The target is the universal stress protein UspE from Rhodobacterales.

Target sequence: MLPQVNDILFATDLSENANNALRHALSMAQAHDARVHVLHVTEPLTQDAIVTMQLFFQDEASRKKAIKDRHASVKAMLKTNQKDFVKSLSKEEKEAYKRVESVELVDGHPAESILQRAKEFNCGLIVMGTHEHGTGHTFIGTVVKRVLRRSSIPTLVVPHLG

Starting minibinder sequence: GPKERFYKLYLKLGMAIIYAIKGPKNKKLQRKLERLGREVEKSFKKNPKYLSKKEQKNVRAGLEFYEYIRKKVAAQ

Predicted structure:
């Protein structure tokens, strides 16, 4: 019996290029009569973020508020990103968008979180986009490389348009 | 007062940096970061007598770090 794809994980970096990758995820979902789970992963505070807190936020209350505001802002960006994407779709494409079962924000390391959520949703396919490098060639980012290396689930990597 | 007004602007720049670090690539966010950076630089350069010398040193360090982040974000 051939493998079945009933659930697809789409991992977005919220870039403009992610929209083309989501269109491919919807196309695959339509072809397989599958559901799409949209995921964005916010990384833990980096050293740059820690230094920013020290230089621009002088008390603990200000720093706690900044962390909370950042999380809320990223969550709002995800919602707006999906709303704008849907607004750009034709009537037929909006019908395909109904296959989006969930849109989630998760805090953690991107590759690990993507793989964990794909397992939790029992996904048969992961869909991710790439970026254009300064030379006009497609660049496969660190997160995509780590997912490909570690995943037992087929991964569709959608190149940058251009 | 002018000190309070400056720090409101300075904190906005700090938040813009936080949003730009490892966040989604977004031209509007990048333009906002650059606008706030210019506004803080202009306000600070004009005559920051309302800030102590220690505060002025900290703000200079913050603006140098802003330039590092701005260049890093632009290169992505």
């Amino acid at each position: 019996m051939l493998p079945q794809v009933n659930d697809i994980l789409f991992a977005t970096d919220l870039s403009e290029n992610a929209n083309n990758a989501l269109r491919h995820a919807l196309s695959m979902a339509q072809a397989h009569d599958a559901r799409v789970h949209v995921l964005h992963v916010t990384e833990p505070l980096t050293q740059d973020a820690i230094v920013t807190m020290q230089l621009f936020f002088q008390d603990e209350a200000s720093r706690k508020k900044a962390i909370k505001d950042r999380h809320a802002s990223v969550k709002a960006m995800l919602k707006t990103n999906q709303k704008d994407f849907v607004k750009s779709l034709s009537k037929e494409e909006k019908e395909a968008y109904k296959r989006v079962e969930s849109v989630e924000l998760v805090d953690g390391h991107p590759a690990e979180s993507i793989l964990q959520r794909a397992k939790e949703f029992n996904c048969g396919l992961i869909v991710m986009g790439t970026h254009e490098h300064g030379t006009g060639h497609t660049f496969i980012g660190t997160v995509v490389k780590r997912v490909l290396r570690r995943s037992s689930i087929p991964t569709l990597v959608v190149p940058h348009l251009g | 007062g002018p000190k309070e007004r400056f720090y409101k602007l300075y904190l906005k720049l700090g938040m813009a940096i936080i949003y730009a670090i490892k966040g989604p690539k977004n031209k509007k966010l990048q333009r906002k970061l650059e606008r706030l950076g210019r506004e803080v630089e202009k306000s600070f350069k004009k005559n920051p007598k309302y800030l102590s010398k220690k505060e002025q040193k900290n703000v200079r360090a913050g603006l140098e770090f802003y330039e590092y982040i701005r260049k890093k974000v632009a290169a992505q």

All structures and outcomes here come from computation, and none is measured.

## Step 1: L11I

Binder L11, in helix 1, rests against target F57. With L11I, engagement with the target likely remains steady. Isoleucine keeps the same contact, suggesting that the two aliphatic shapes serve about equally. The starting design stays the incumbent, the best design so far.

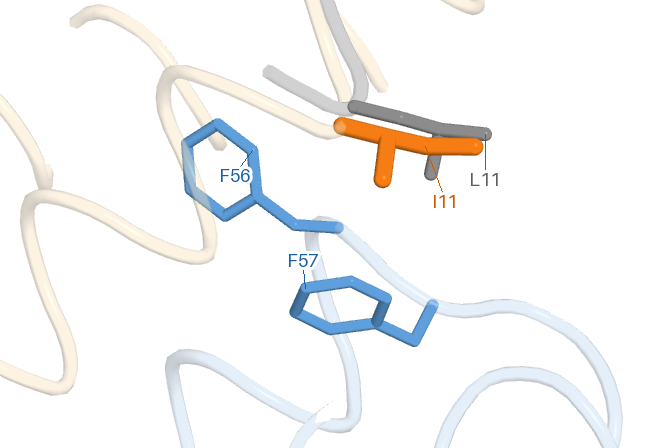
L11I beside target F56 and F57, with the old side chain gray, the new one orange and target residues blue. Dashes in these pictures mark polar contacts in a single prediction; some don't hold up in repeat predictions, and the text doesn't count them.

## Step 2: Y68R

Binder Y68, in helix 3, only grazes target D48. Y68R probably leaves binding about as tight as the incumbent's. The arginine finds no lasting partner despite the nearby acid, while binder K22 gains contact with target T46. The swap is not kept.

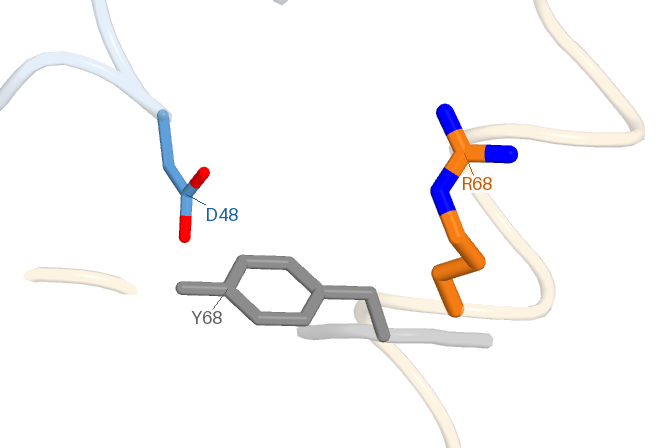
Y68R beside target D48.

## Step 3: K72Y

Binder K72, in helix 3, forms a salt bridge with target D48. The K72Y variant is predicted to bind more loosely and is dropped. It cannot be placed reliably on the target, so loss of the charge pair is a plausible but uncertain cause.

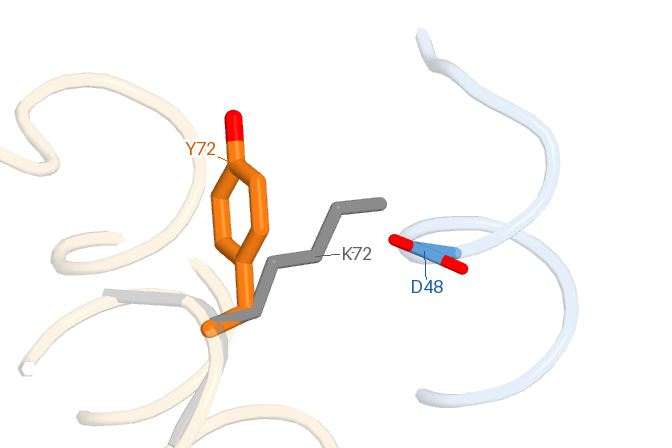
K72Y near target D48, with the variant overlaid on the incumbent's pose.

## Step 4: L11Y

This swap puts tyrosine at binder L11, which touches target F57. Were the binder to take on L11Y, the expected result would be a large improvement in binding. Y11 retains target F57, packs against K65 and A66, and hydrogen-bonds to their backbones and to D69. Binder N58 also gains a hydrogen bond to target Q58. The longer ring and its hydroxyl probably reach polar groups that neither leucine nor isoleucine can engage. This variant becomes the incumbent.

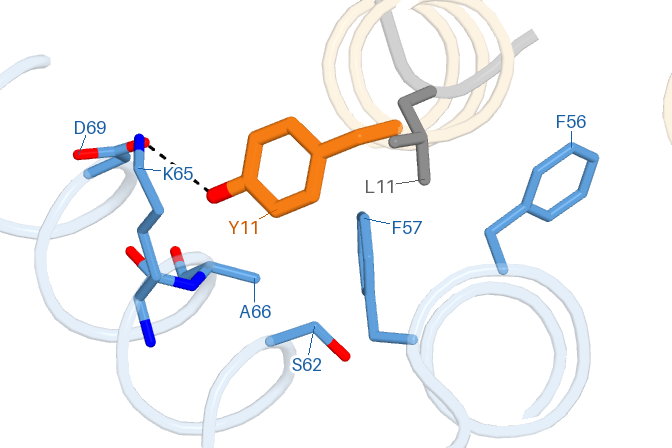
L11Y among target F57, K65, A66 and D69.

## Step 5: L13Y and I21H

In helix 1, binder L13 contacts target F56, and binder I21 contacts target D48 and A49. With L13Y and I21H, the binder likely ranks below the incumbent. Y13 still meets target F56, while H21 trades target D48 for a hydrogen bond to T46. Binder Y11 loses its hold on target A66, which may contribute. Neither swap can be blamed alone, and both are dropped.

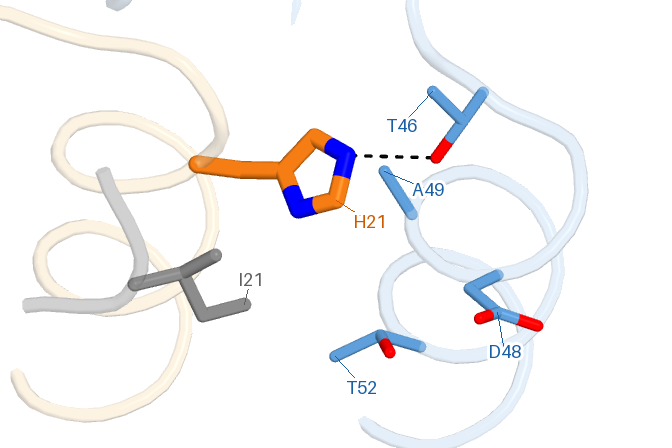
I21H near target T46, D48 and A49.

## Step 6: Y66I

Binder Y66, in helix 3, brushes target F56. The Y66I variant's engagement likely fades, so tyrosine stays. Isoleucine actually packs against target F56, and the contacts do not explain the decline.

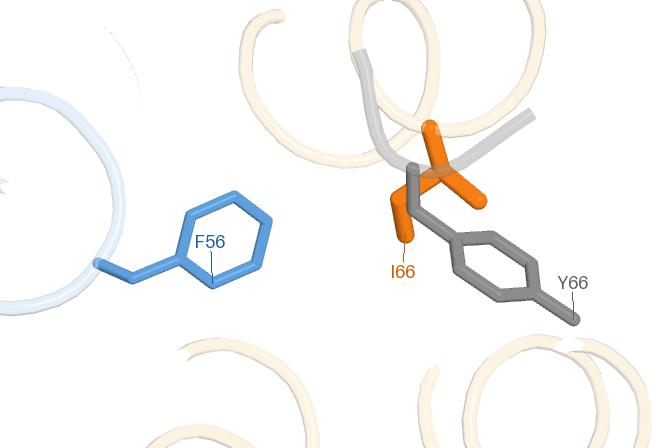
Y66I beside target F56.

## Step 7: L13R

Binder L13 lies against target F56. L13R probably leaves the binder holding the target far less tightly, and it is discarded. No dependable bound arrangement emerges, but a long, charged side chain may be costly to bury beside this phenyl ring.

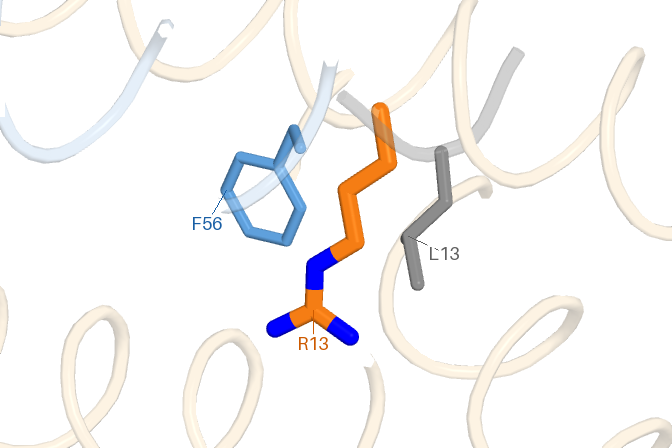
L13R beside target F56.

## Step 8: Y19Q and A61K

Binder Y19, in helix 1, contacts target S73, while binder A61, in helix 3, skims target L55. The variant with Y19Q and A61K is likely on par with the incumbent. Each new side chain meets the same neighbour only faintly, suggesting that the tyrosine's packing adds little. Neither swap is kept.

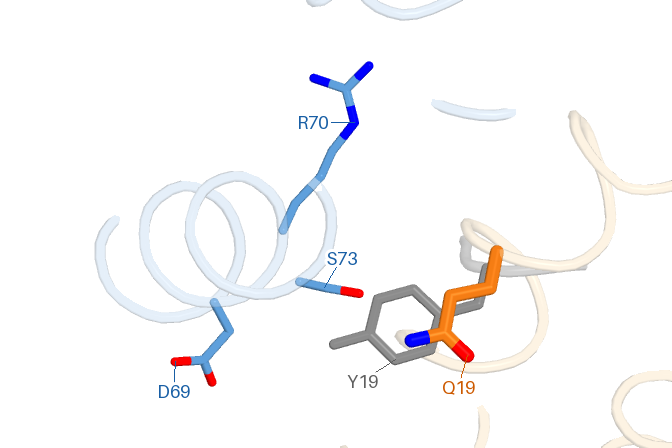
Y19Q near target D69, R70 and S73.

## Step 9: Y19E and K22D

Binder Y19 touches target S73, and binder K22, at the end of helix 1, forms a salt bridge with target E43. Adopting Y19E and K22D is expected to improve binding. E19 hydrogen-bonds to target S73 and touches M77, while D22 forms a salt bridge with target R70 and packs against it and V74. Binder P24 also reaches target L14. Acidic groups may suit the surroundings of that arginine, although the swaps' separate effects are unknown. Both enter the incumbent.

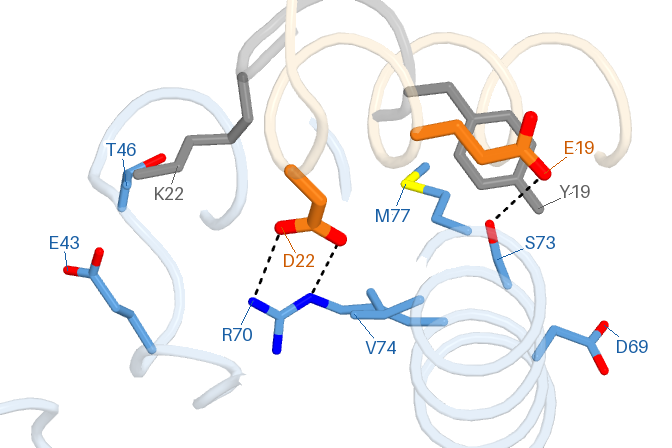
K22D and Y19E with target E43, R70, S73, V74 and M77.

## Step 10: M15R and I17V

In helix 1, binder M15 lies among target F57, A66, D69 and R70, and binder I17 contacts target T52 and F56. With M15R and I17V, the binder likely falls below the incumbent. R15 retains only target F57 and D69, and V17 only target T52. Binder Y11 gains target F56 but loses K65 and A66. Thinner packing along the helix is the probable cost, and the pair is dropped.

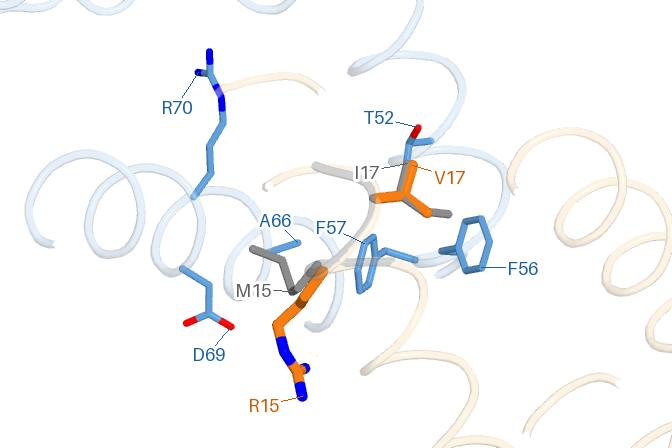
M15R and I17V with target T52, F56, F57, A66, D69 and R70.

## Step 11: L13V and F65H

Binder L13 touches target F56, and binder F65, in helix 3, covers target D48, V51, T52 and L55. With L13V and F65H, engagement likely intensifies. Both new residues preserve these contacts, and H65 adds hydrogen bonds to target T52 and the backbone of D48. A polar ring may suit this partly polar patch, but the valine could also be responsible. Both swaps are carried forward.

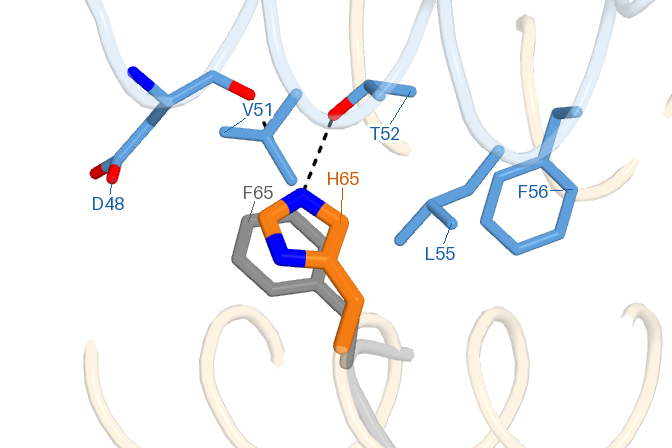
F65H against target D48, V51, T52 and L55.

## Step 12: G23Y

Binder G23, in the loop after helix 1, scarcely reaches target M77. G23Y probably makes binding tighter. The tyrosine lies against target L14, H40, V74 and M77 and hydrogen-bonds to H40. Covering this largely nonpolar patch apparently outweighs the packing that binder E19 and D22 give up. Y23 joins the incumbent.

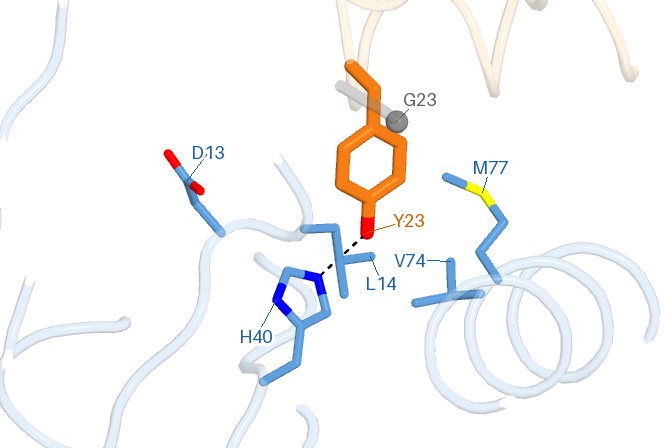
G23Y among target L14, H40, V74 and M77.

## Step 13: Y23R

Binder Y23 spans target L14, H40, V74 and M77. The Y23R variant is likely a looser binder than the incumbent. Arginine retains only target M77, supporting the inference that this patch favors an aromatic ring over length alone. Tyrosine stays.

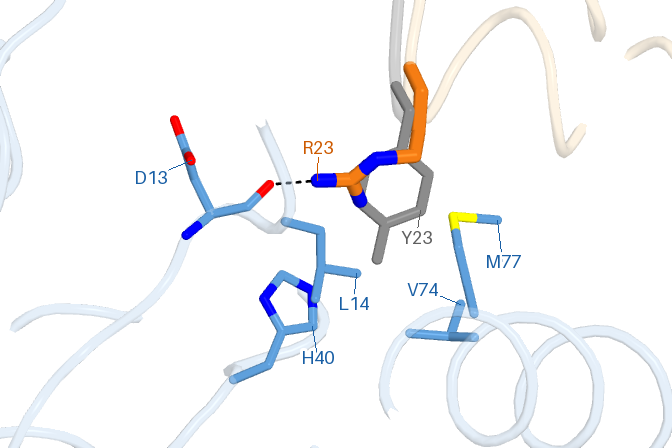
Y23R among target L14, H40, V74 and M77.

## Step 14: D22H and H65L

Binder D22 pairs with target R70, while binder H65 hydrogen-bonds to target D48 and T52 and rests on V51, T52 and L55. Were the binder to take on D22H and H65L, predicted binding would hardly change. H22 shifts to target E43, L45 and T46, and L65 keeps the packing without the hydrogen bonds. Contacts also shift at binder Y11, I18 and I21. The lost polar interactions may be dispensable or offset by the new contacts. The incumbent stands.

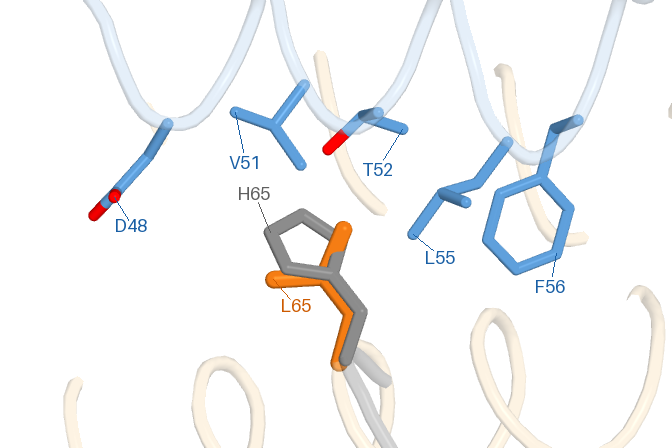
H65L near target D48, V51, T52 and L55.

## Step 15: I18Y and K72Y

Binder I18, in helix 1, sits among target A49, T52, M53 and R70, and binder K72 pairs with target D48. With I18Y and K72Y, the binder likely ranks below the incumbent. Y18 gains target L45 and F57 but loses M53, and Y72 has no stable partner. Since K72Y alone is unfavorable in step 3, the missing salt bridge may suffice, leaving the effect of I18Y unresolved. Both are dropped.

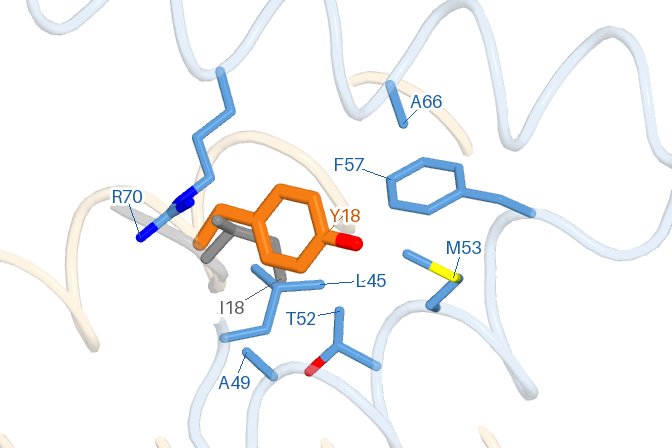
I18Y among target L45, A49, T52, M53, F57 and R70.

## Step 16: G14D and A61D

Binder G14, in helix 1, lightly touches target T52, F56 and F57, as binder A61 does target L55. With G14D and A61D, engagement likely fades sharply. D14 presses on target F56 and F57, while D61 stays peripheral. Binder Y10 loses its hydrogen bond to target L55, and binder M15 and I18 lose target F57 and T52, respectively. Despite some new contacts elsewhere, a carboxylate wedged against aromatic rings probably unsettles the helix, though D61 may contribute. The pair is discarded.

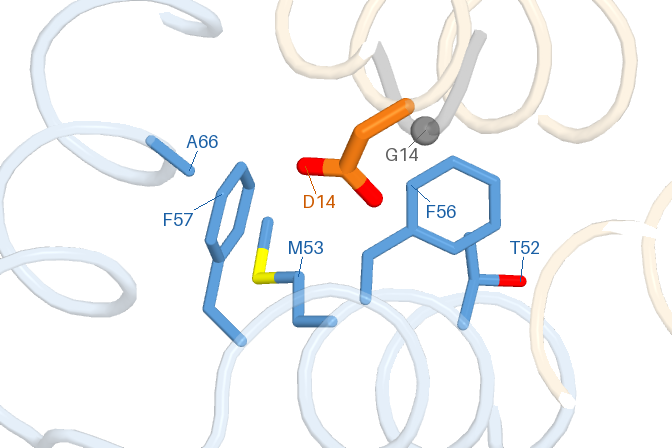
G14D near target T52, F56 and F57.

## Step 17: K25A

Binder K25, in the loop, makes glancing contact with target E132. K25A probably leaves binding about as tight as before. Alanine has no persistent contact, suggesting that this position contributes little. The incumbent is unchanged.

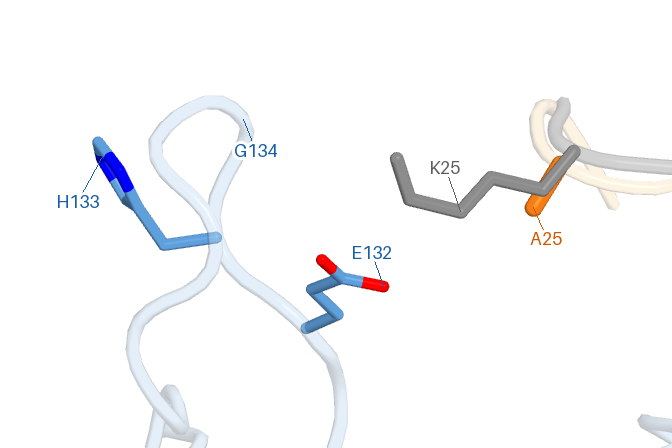
K25A near target E132, H133 and G134.

## The resulting design

The best design overall is that of step 12, carrying L11Y, L13V, Y19E, K22D, G23Y and F65H. It is predicted to bind far better than the start, and its interface is modelled with confidence.

Final sequence: GPKERFYKLYYKVGMAIIEAIDYPKNKKLQRKLERLGREVEKSFKKNPKYLSKKEQKNVRAGLEHYEYIRKKVAAQ

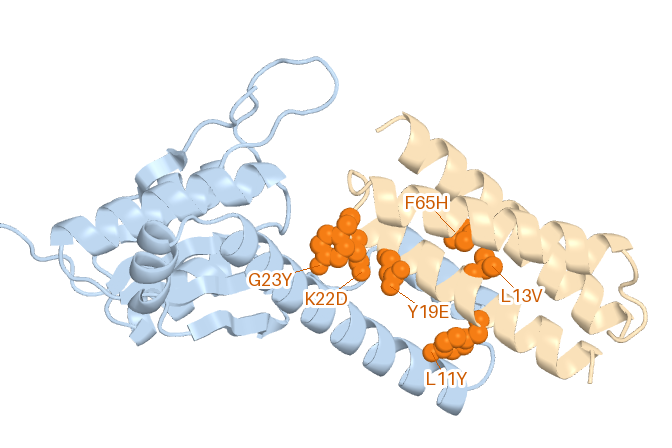
The final complex, with the target pale blue, the binder pale orange and side chains that differ from the start as orange spheres.

The predictions favor a nonpolar face on binder helix 1, where Y10, V13, M15, I17, I18 and I21 cover the target surface around A49, T52, F56 and F57. The best-supported additions are tyrosines at binder positions 11 and 23, each tested alone and each combining packing with hydrogen bonding. Acids at binder positions 19 and 22, facing target S73 and R70, are favored as a pair. On helix 3, the predictions favor lysine at position 72 opposite target D48, and a side chain at 65 that covers target V51, T52 and L55, with hydrogen bonding there possibly optional.

They disfavor arginine at binder position 13 or 23, isoleucine at 66 and tyrosine at 72. On paired evidence only, they also argue against L13Y with I21H, M15R with I17V and, especially, aspartates at 14 and 61, where small uncharged residues face the target's hydrophobic L55, F56 and F57.